# Designing a minibinder against dTDP-4-dehydrorhamnose 3,5-epimerase

The target is dTDP-4-dehydrorhamnose 3,5-epimerase, a bacterial enzyme that helps make the sugar rhamnose. The site in question consists mostly of β-strands and nearby loops.

Target sequence: MDEPVKATQTVTPEGKSVAPLIDGVKIHHPVTHQDERGTLCEVYSRSWQFDDVPMVHAYLVTVRPGKVKGWALHHVQIDRYFFVSGVLKLVLYDAREGSPTRGMINELYFGELNRALVSVPPGIFHAVENVGTVDGLMFNIPSEPYHYEAPDKSLLPLENDVIPYSFALNRGH

The starting binder, 73 residues long: GEKSIVIRVDDDFNLDGSEFSPILREAALALALAFLNNEDDEDEDEDVEVKFINDDGDEVVYNFDDDFLRRFR

The predicted pose of the binder on its target:
């Protein structure tokens, strides 16, 4: 009988992933509080010392099953995504000149069972795919208010020659 | 006093759908607390209204009184 093989650690004792992140991307997993009236999960708190970026704007984002929102990149704005419900895949690609993680791709899964606040610096392409069967909900709490006259956003089609990632090949089973 | 937070949502999102009502209320409460706790102003001990509205003008409103919010702050 063969000896059992010890599993390679993929999460910390606090339940966080050990996979390397694109430089400057930050993830915070808040505690969910539950009592007889329901649940509460903090979206952002200064006590986390997560960043020094004030909350100036927030909006609710939905992603229908099987749909992808992206690719988008901001040149100035920091995005802070809080994943509320559903099963949402966040895909990041570091396009920044001079970044130590230039060219790196992160695939991260969040939702009701893995809620997180994720900070995405400028210069990183991002897309969110709903890989679940119900509508996905998330907040964006960006560093900048919306600027209708001078949009800070660059877009790419889902399939393109810049980002070496294909949603068709990476949808899993 | 009273504080009002207006959140715009996608036009296709069904604000009245029963399958989302508990999650939407949870989200509204979390946002209310995040905005209150992120402000430097101590006089934000107020009732909070969180309104979700789409481009069609459909809306859902959640009201949280100060006594309730203090339990989570």
């Amino acid at each position: 009988m063969d000896e059992p093989v010890k599993a390679t650690q993929t999460v910390t004792p606090e339940g966080k992933s050990v996979a390397p992140l694109i430089d400057g991307v930050k993830i915070h997993h808040p505690v969910t509080h539950q009592d007889e009236r329901g649940t509460l999960c903090e979206v952002y708190s200064r006590s986390w010392q997560f960043d020094d970026v004030p909350m100036v704007h927030a909006y609710l984002v939905t992603v229908r099953p099987g749909k992808v929102k992206g690719w988008a990149l901001h040149h100035v704005q920091i995005d802070r995504y809080f994943f509320v419900s559903g099963v949402l895949k966040l895909v990041l690609y570091d396009a920044r000149e001079g970044s130590p993680t230039r060219g790196m791709i992160n695939e991260l899964y969040f939702g009701e069972l893995n809620r997180a606040l994720v900070s995405v610096p400028p210069g990183i392409f991002h897309a969110v795919e709903n890989v679940g069967t119900v509508d996905g909900l998330m907040f964006n709490i960006p560093s900048e208010p919306y600027h209708y006259e001078a949009p800070d956003k660059s877009l790419l089609p889902l399939e393109n020659d810049v980002i070496p990632y294909s949603f068709a090949l990476n949808r899993g089973h | 006093g009273e504080k009002s937070i207006v959140i715009r949502v996608d036009d296709d999102f069904n604000l009245d759908g029963s399958e989302f009502s508990p999650i939407l209320r949870e989200a509204a409460l979390a946002l209310a607390l995040a905005f209150l706790n992120n402000e430097d102003d101590e006089d934000e001990d107020e009732d909070v209204e969180v309104k979700f509205i789409n481009d069609d003008g459909d809306e859902v409103v959640y009201n949280f009184d100060d006594d309730f919010l203090r339990r989570f702050r």

All structures and binding effects here come from computer prediction, not laboratory measurement. Each variant is built on the best design so far, called the baseline, and compared with it. The starting design has no reliable predicted position on the target.

## The first strand and first helix

I5L swaps one branched hydrophobic side chain for another in the binder's first strand, where Ile5 has no assignable contacts. Is it predicted to hurt or help binding?

Result: Neither. The binder still has no settled position, and the starting design remains the baseline.

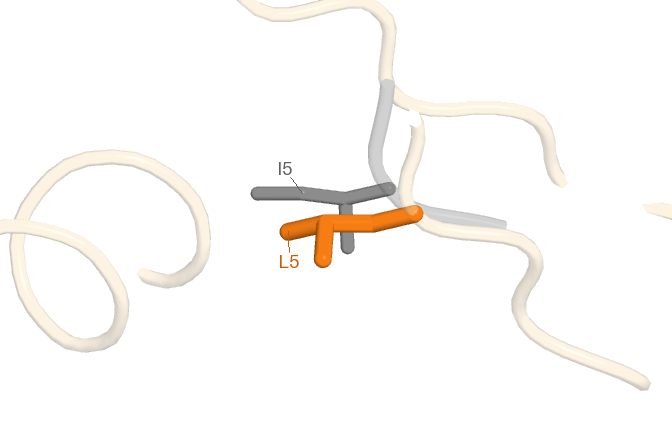
I5L, with no target residue near enough to draw; close-ups show old side chains in gray, new ones in orange and target residues in blue. These views use one predicted model apiece and draw its polar contacts as dashes; the discussion ignores those that don't recur across predictions.

L31F/N38Q enlarges two side chains on the binder's first helix, neither with established contacts. Is predicted binding stronger or weaker?

Result: Stronger, and both substitutions are kept. The binder now docks, with Phe31 against the target's Val43, Ala58, Phe139 and Ile141. Gln38 rests on the target's Met55 and hydrogen-bonds to its backbone, and a backbone hydrogen bond also links it to the target's Arg46. An aromatic anchor and a longer polar reach could both help, but their contributions cannot be separated.

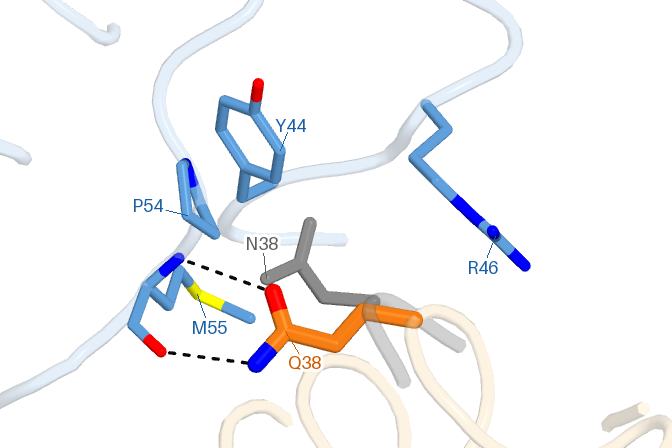
N38Q with target residues Tyr44, Arg46, Pro54 and Met55.

F35Y/F52A changes two binder rings: Phe35 lies against the target's Met55, and Phe52, in the second strand, against its Leu60 and Phe139. Is this variant predicted to bind more strongly than the baseline?

Result: No, far more weakly, and it is dropped. The binder no longer docks reliably. Alanine may leave a hydrophobic gap, or tyrosine's hydroxyl may fit poorly.

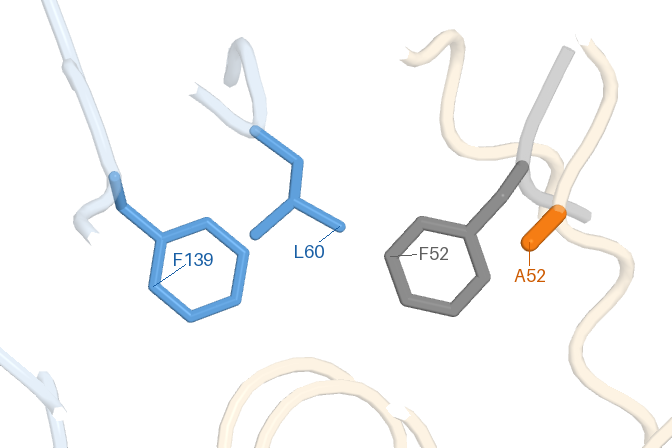
F52A with target residues Leu60 and Phe139.

A30G removes a binder methyl group that just grazes the target's Leu40, Cys41 and Val43. Does the prediction say it hurts or helps?

Result: It helps, and joins the baseline. Gly30 grazes the same residues, while the binder's Ala34 gains contact with the target's Tyr44. Packing on the target's Tyr59, Leu60 and Leu137 is partly lost. Glycine usually destabilizes helices, but here it may let the helix settle more comfortably; the contacts alone do not explain the gain.

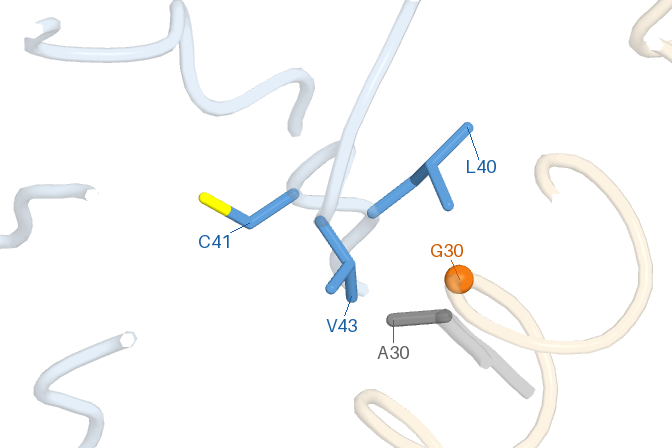
A30G with target residues Leu40, Cys41 and Val43.

## The loop after the first strand

D10N/G30N puts asparagine at two binder positions. Asp10 hydrogen-bonds to the target's Leu60 and Thr62 and forms a salt bridge with its Lys69, while Gly30 skims the target around Cys41. Is modelled binding stronger or weaker?

Result: Much weaker, with no dependable docking, so the baseline stands. Asparagine lacks the charge for that salt bridge and may also crowd position 30.

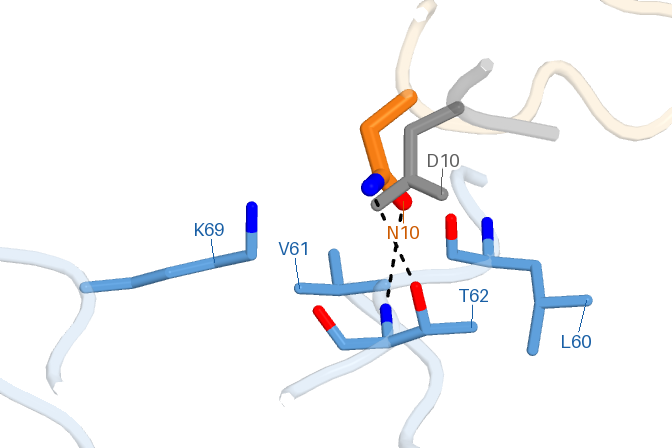
D10N with target residues Leu60, Val61, Thr62 and Lys69.

F13K replaces a ring in the binder's loop that covers the target's Leu60, Thr62 and Leu137. Is the variant a stronger predicted binder than the baseline?

Result: No, about equivalent, and it is not kept. Lys13 lies against the target's Arg64 despite their like charges. Nearby contacts reshuffle, with the binder's Asp11 taking over a hydrogen bond to the target's Thr62 from Asp10. The loop seems adaptable enough to do without the ring.

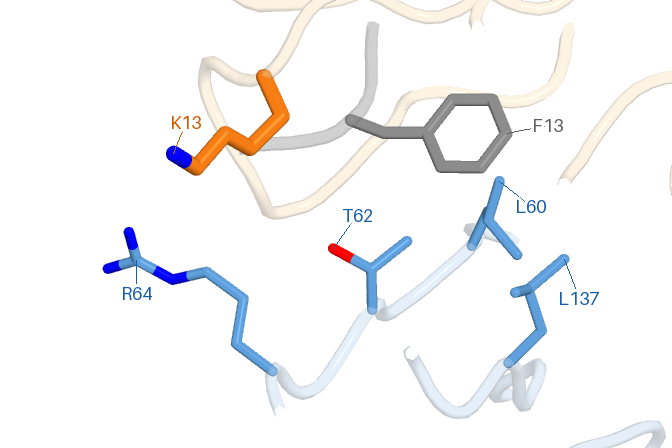
F13K with target residues Leu60, Thr62, Arg64 and Leu137.

## Along the first helix

Q38K replaces the binder glutamine that touches the target's Met55 and hydrogen-bonds to its backbone. Is it expected to hurt or help binding?

Result: It hurts greatly and is discarded. This substitution alone leaves the binder without a reliable position. Lysine probably cannot reproduce the amide's hydrogen bonding, and its charge may be unwelcome near the target's Arg46.

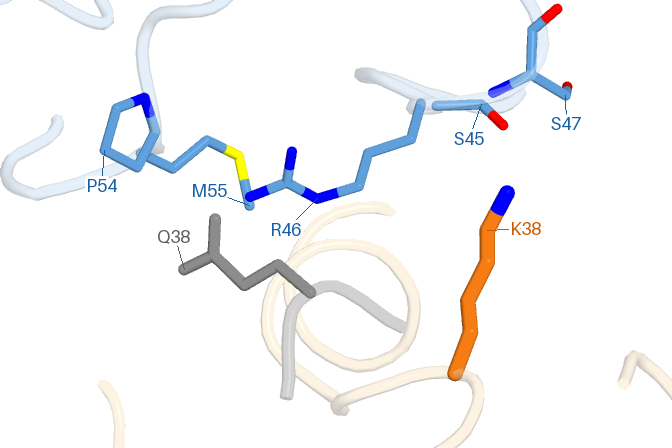
Q38K laid onto the earlier design's pose, with target residues Ser45, Arg46, Ser47, Pro54 and Met55.

D10S/E26A/Q38T shortens three polar binder residues. Asp10 pairs with the target's Lys69, Glu26 touches its Thr39 and forms a salt bridge with its Arg115, and Gln38 bonds to its Met55. Stronger or weaker predicted binding?

Result: Far weaker, and none is kept. No clear complex emerges. Both acidic groups and the long amide go at once, so any of these losses could be responsible.

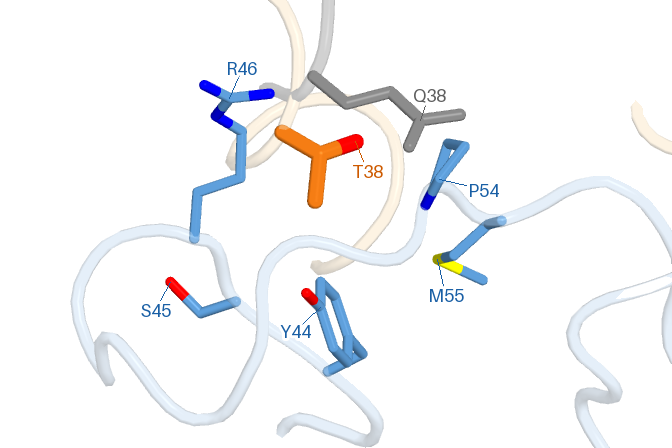
Q38T with target residues Tyr44, Ser45, Arg46, Pro54 and Met55.

F20R/E26H/F52I alters the binder's Phe20, which sits on the target's Asp135 and Leu137; Glu26, which pairs with its Arg115; and Phe52, which meets its Phe139. Is the variant predicted to outdo the baseline?

Result: No, it is far weaker and is set aside. Docking becomes uncertain. Arginine might in principle pair with the target's Asp135, but losing two rings and an acid plausibly costs more.

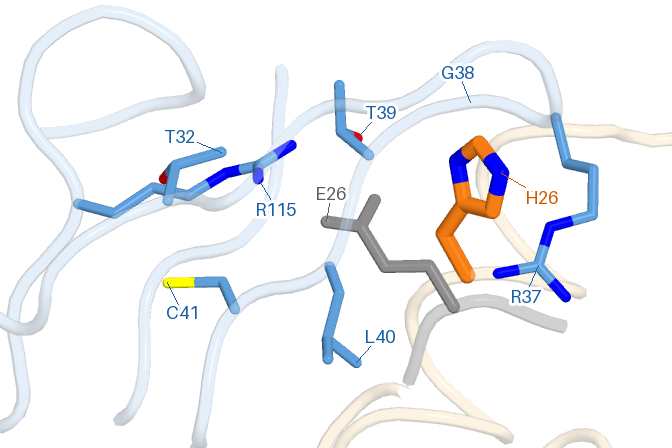
E26H with target residues Thr32, Arg37, Gly38, Thr39, Leu40, Cys41 and Arg115.

E26D/L29F shortens the binder acid that reaches the target's Arg115 and enlarges the leucine resting on its Leu40. Does this hurt or help modelled binding?

Result: It hurts badly, leaving the binder's position unresolved and the baseline unchanged. Aspartate keeps the charge but may fall short of the arginine, or phenylalanine may be too bulky.

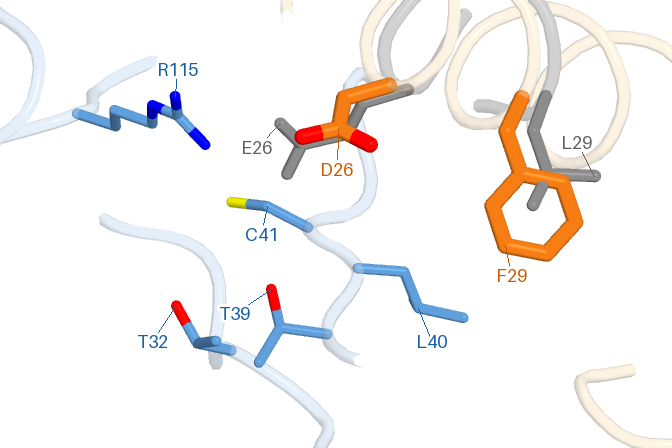
E26D/L29F with target residues Thr32, Thr39, Leu40, Cys41 and Arg115.

F13I/L36Y changes the binder's Phe13, which covers the target's Leu60, Thr62 and Leu137, and Leu36, which has no consistent target contact. Is binding expected to be stronger or weaker?

Result: Much weaker, without reliable docking, and the pair is dropped. Since position 13 tolerates lysine, suspicion leans toward Tyr36, perhaps through an effect on the binder's own fold. The contacts offer no explanation.

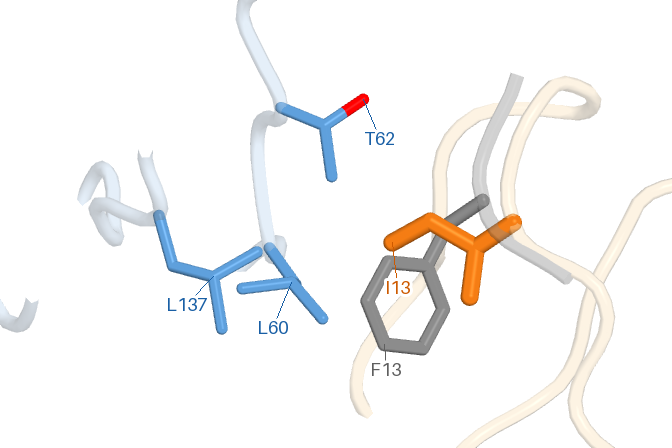
F13I with target residues Leu60, Thr62 and Leu137.

## Both helices

A27M/F68Y lengthens the binder's Ala27, which touches the target's Phe139, and adds a hydroxyl to Phe68, a second-helix residue with no lasting target contact. Is this a stronger predicted binder than the baseline?

Result: Yes, far stronger, and it becomes the baseline. Met27 reaches the target's Phe82 and Val84 as well as Phe139, while Tyr68 hydrogen-bonds to the target's Asp35 and leans on its Arg37. Flexible methionine likely fills hydrophobic space that alanine leaves empty, though either substitution could drive the gain.

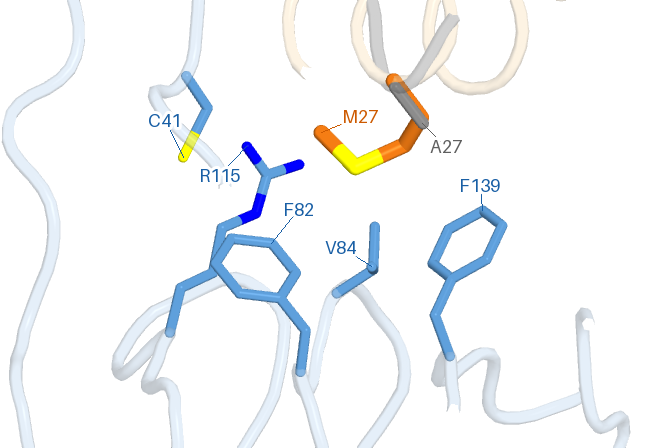
A27M with target residues Cys41, Phe82, Val84, Arg115 and Phe139.

I23E/Q38L makes the binder's Ile23, against the target's Val84, acidic, and makes Gln38, bonded to the target's Met55, hydrophobic. Is it predicted to hurt or help?

Result: It hurts greatly and is not kept, although the binder still docks. Glu23 touches Val84 but sits near the target's like-charged Glu112. Leu38 contacts the target's Tyr44, Arg46 and Met55 and makes a backbone hydrogen bond to Arg46, but loses the bond to Met55. That loss and charge repulsion may outweigh the added packing.

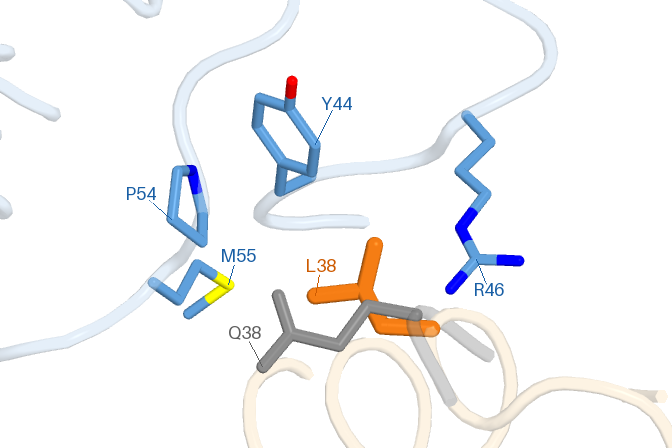
Q38L with target residues Tyr44, Arg46, Pro54 and Met55.

G30Y/Y68D adds a ring at the binder's Gly30, close to the target's Leu40, Cys41 and Val43, and replaces Tyr68, which engages its Asp35 and Arg37. Is computed binding stronger or weaker?

Result: Far weaker, with no settled complex, so the baseline holds. Tyrosine probably has no room at position 30, and Asp68 could be repelled by the target's Asp35.

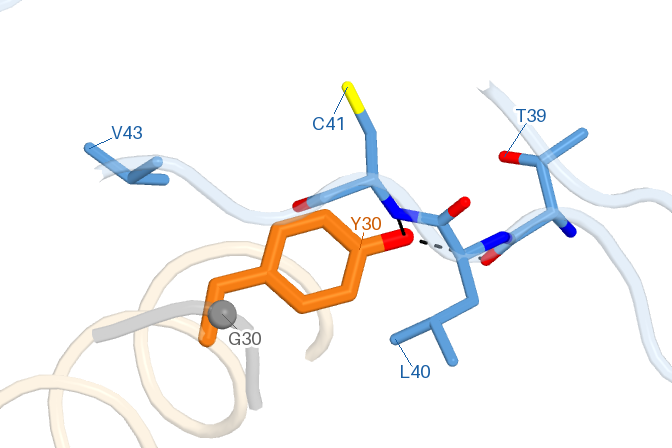
G30Y with target residues Thr39, Leu40, Cys41 and Val43.

## The surface around the target's Leu60 and its flanks

V9S/F13I/R71S changes the binder's Val9, on the target's Leu60; Phe13, on its Leu60 and Leu137; and Arg71, in a salt bridge with its Glu36. Is the variant expected to bind more strongly than the baseline?

Result: Yes, stronger, and all three carry forward. Ser9 hydrogen-bonds to the backbone of the target's Leu60, Ile13 packs against its Leu60 and Thr62, and Ser71 hydrogen-bonds to its Arg37. The binder's Asp11 bonds to the target's Thr62 as Asp10 gives up contacts. The small polar side chains may permit a closer fit, though none is tested alone. F13I's presence here also points to L36Y as the earlier problem.

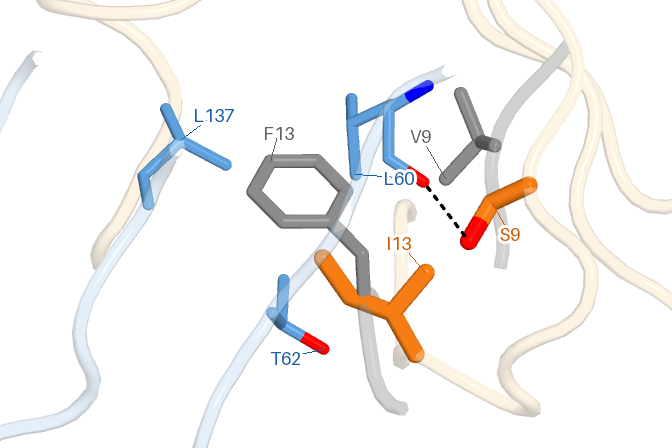
V9S/F13I with target residues Leu60, Thr62 and Leu137.

I23M/A34Y alters the binder's Ile23, which brushes the target's Val84, Ser85 and Leu137, and Ala34, which sits against its Tyr44 and Met55. Does this hurt or help predicted binding?

Result: It hurts, and the baseline stays. Met23 packs on the target's Val84 and Ser85, and Tyr34 hydrogen-bonds to the backbone of its Met55. However, the binder's Gln38 loses its hold on Met55, and Phe31 leaves the target's Ile141. The tyrosine may displace better contacts than it supplies.

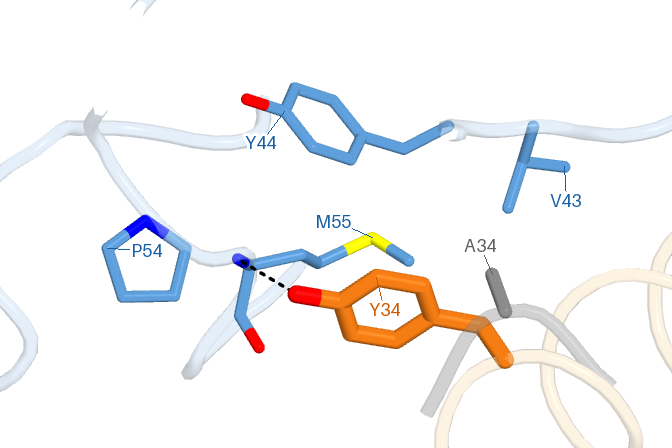
A34Y with target residues Val43, Tyr44, Pro54 and Met55.

L24I/F52L changes the binder's Leu24, lightly touching the target's Leu60 and Leu137, and Phe52, packed on its Leu60 and Phe139. Is modelled binding stronger or weaker?

Result: Weaker, so neither is kept. Ile24 gains firmer contact with the target's Leu137, but Leu52 only grazes its Leu60 and Phe139. The binder's Asp11 also loses its bond to the backbone of the target's Thr62. Leucine is probably too small to stand in for the ring.

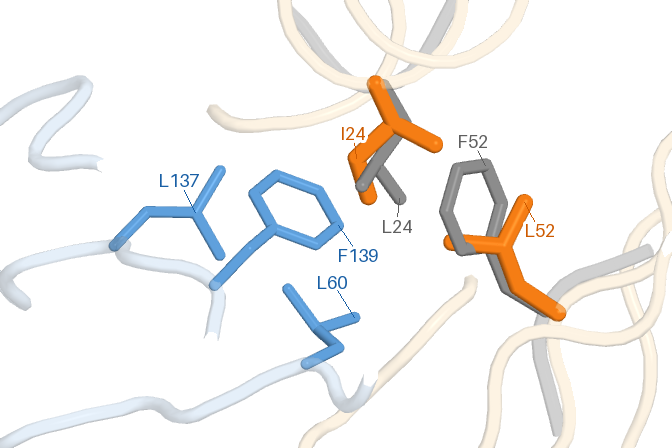
L24I/F52L with target residues Leu60, Leu137 and Phe139.

## The whole interface

The best design carries V9S/F13I/A27M/A30G/L31F/N38Q/F68Y/R71S. It docks confidently and is predicted to bind far better than the starting design.

Final sequence: GEKSIVIRSDDDINLDGSEFSPILREMALGFALAFLNQEDDEDEDEDVEVKFINDDGDEVVYNFDDDYLRSFR

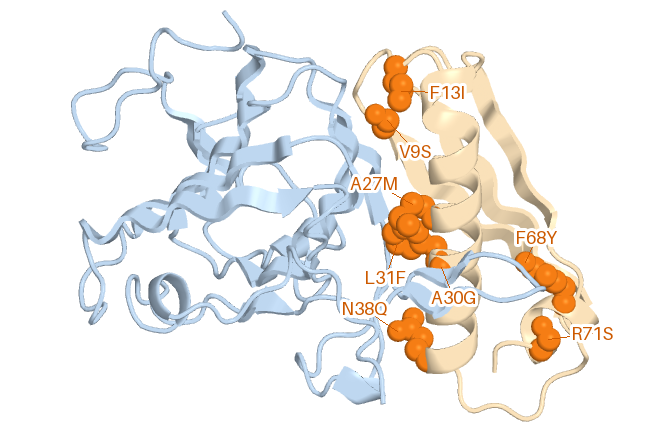
The final complex, with the target in pale blue, the binder in pale orange and side chains that differ from the start as orange spheres.

## What this target wants from a binder

The predictions favor hydrophobic coverage around the target's Phe139 and Leu60, supplied by the binder's Ile7, Met27, Phe31 and Phe52. Every variant that shrinks Phe52 fares worse, though always alongside other substitutions. The binder's Phe20, Leu29 and Phe35 extend the coverage to the target's Leu137, Leu40 and Met55.

Around this patch, they favor precisely placed polar groups on the binder: Gln38 for the target's Met55 backbone, Glu26 for its Arg115, and a loop aspartate for its Thr62 and Lys69. The binder's Arg8 and Ser9 bond to the backbone of the target's Leu60, while Tyr68 and Ser71 engage its Arg37. Binder position 13 is comparatively forgiving.

Glycine is favored at binder position 30, and lysine is clearly disfavored at 38. On the less certain evidence of combined substitutions, the predictions also advise against bulk at binder positions 30, 34 and 36, acids at 23 and 68, and replacing Glu26.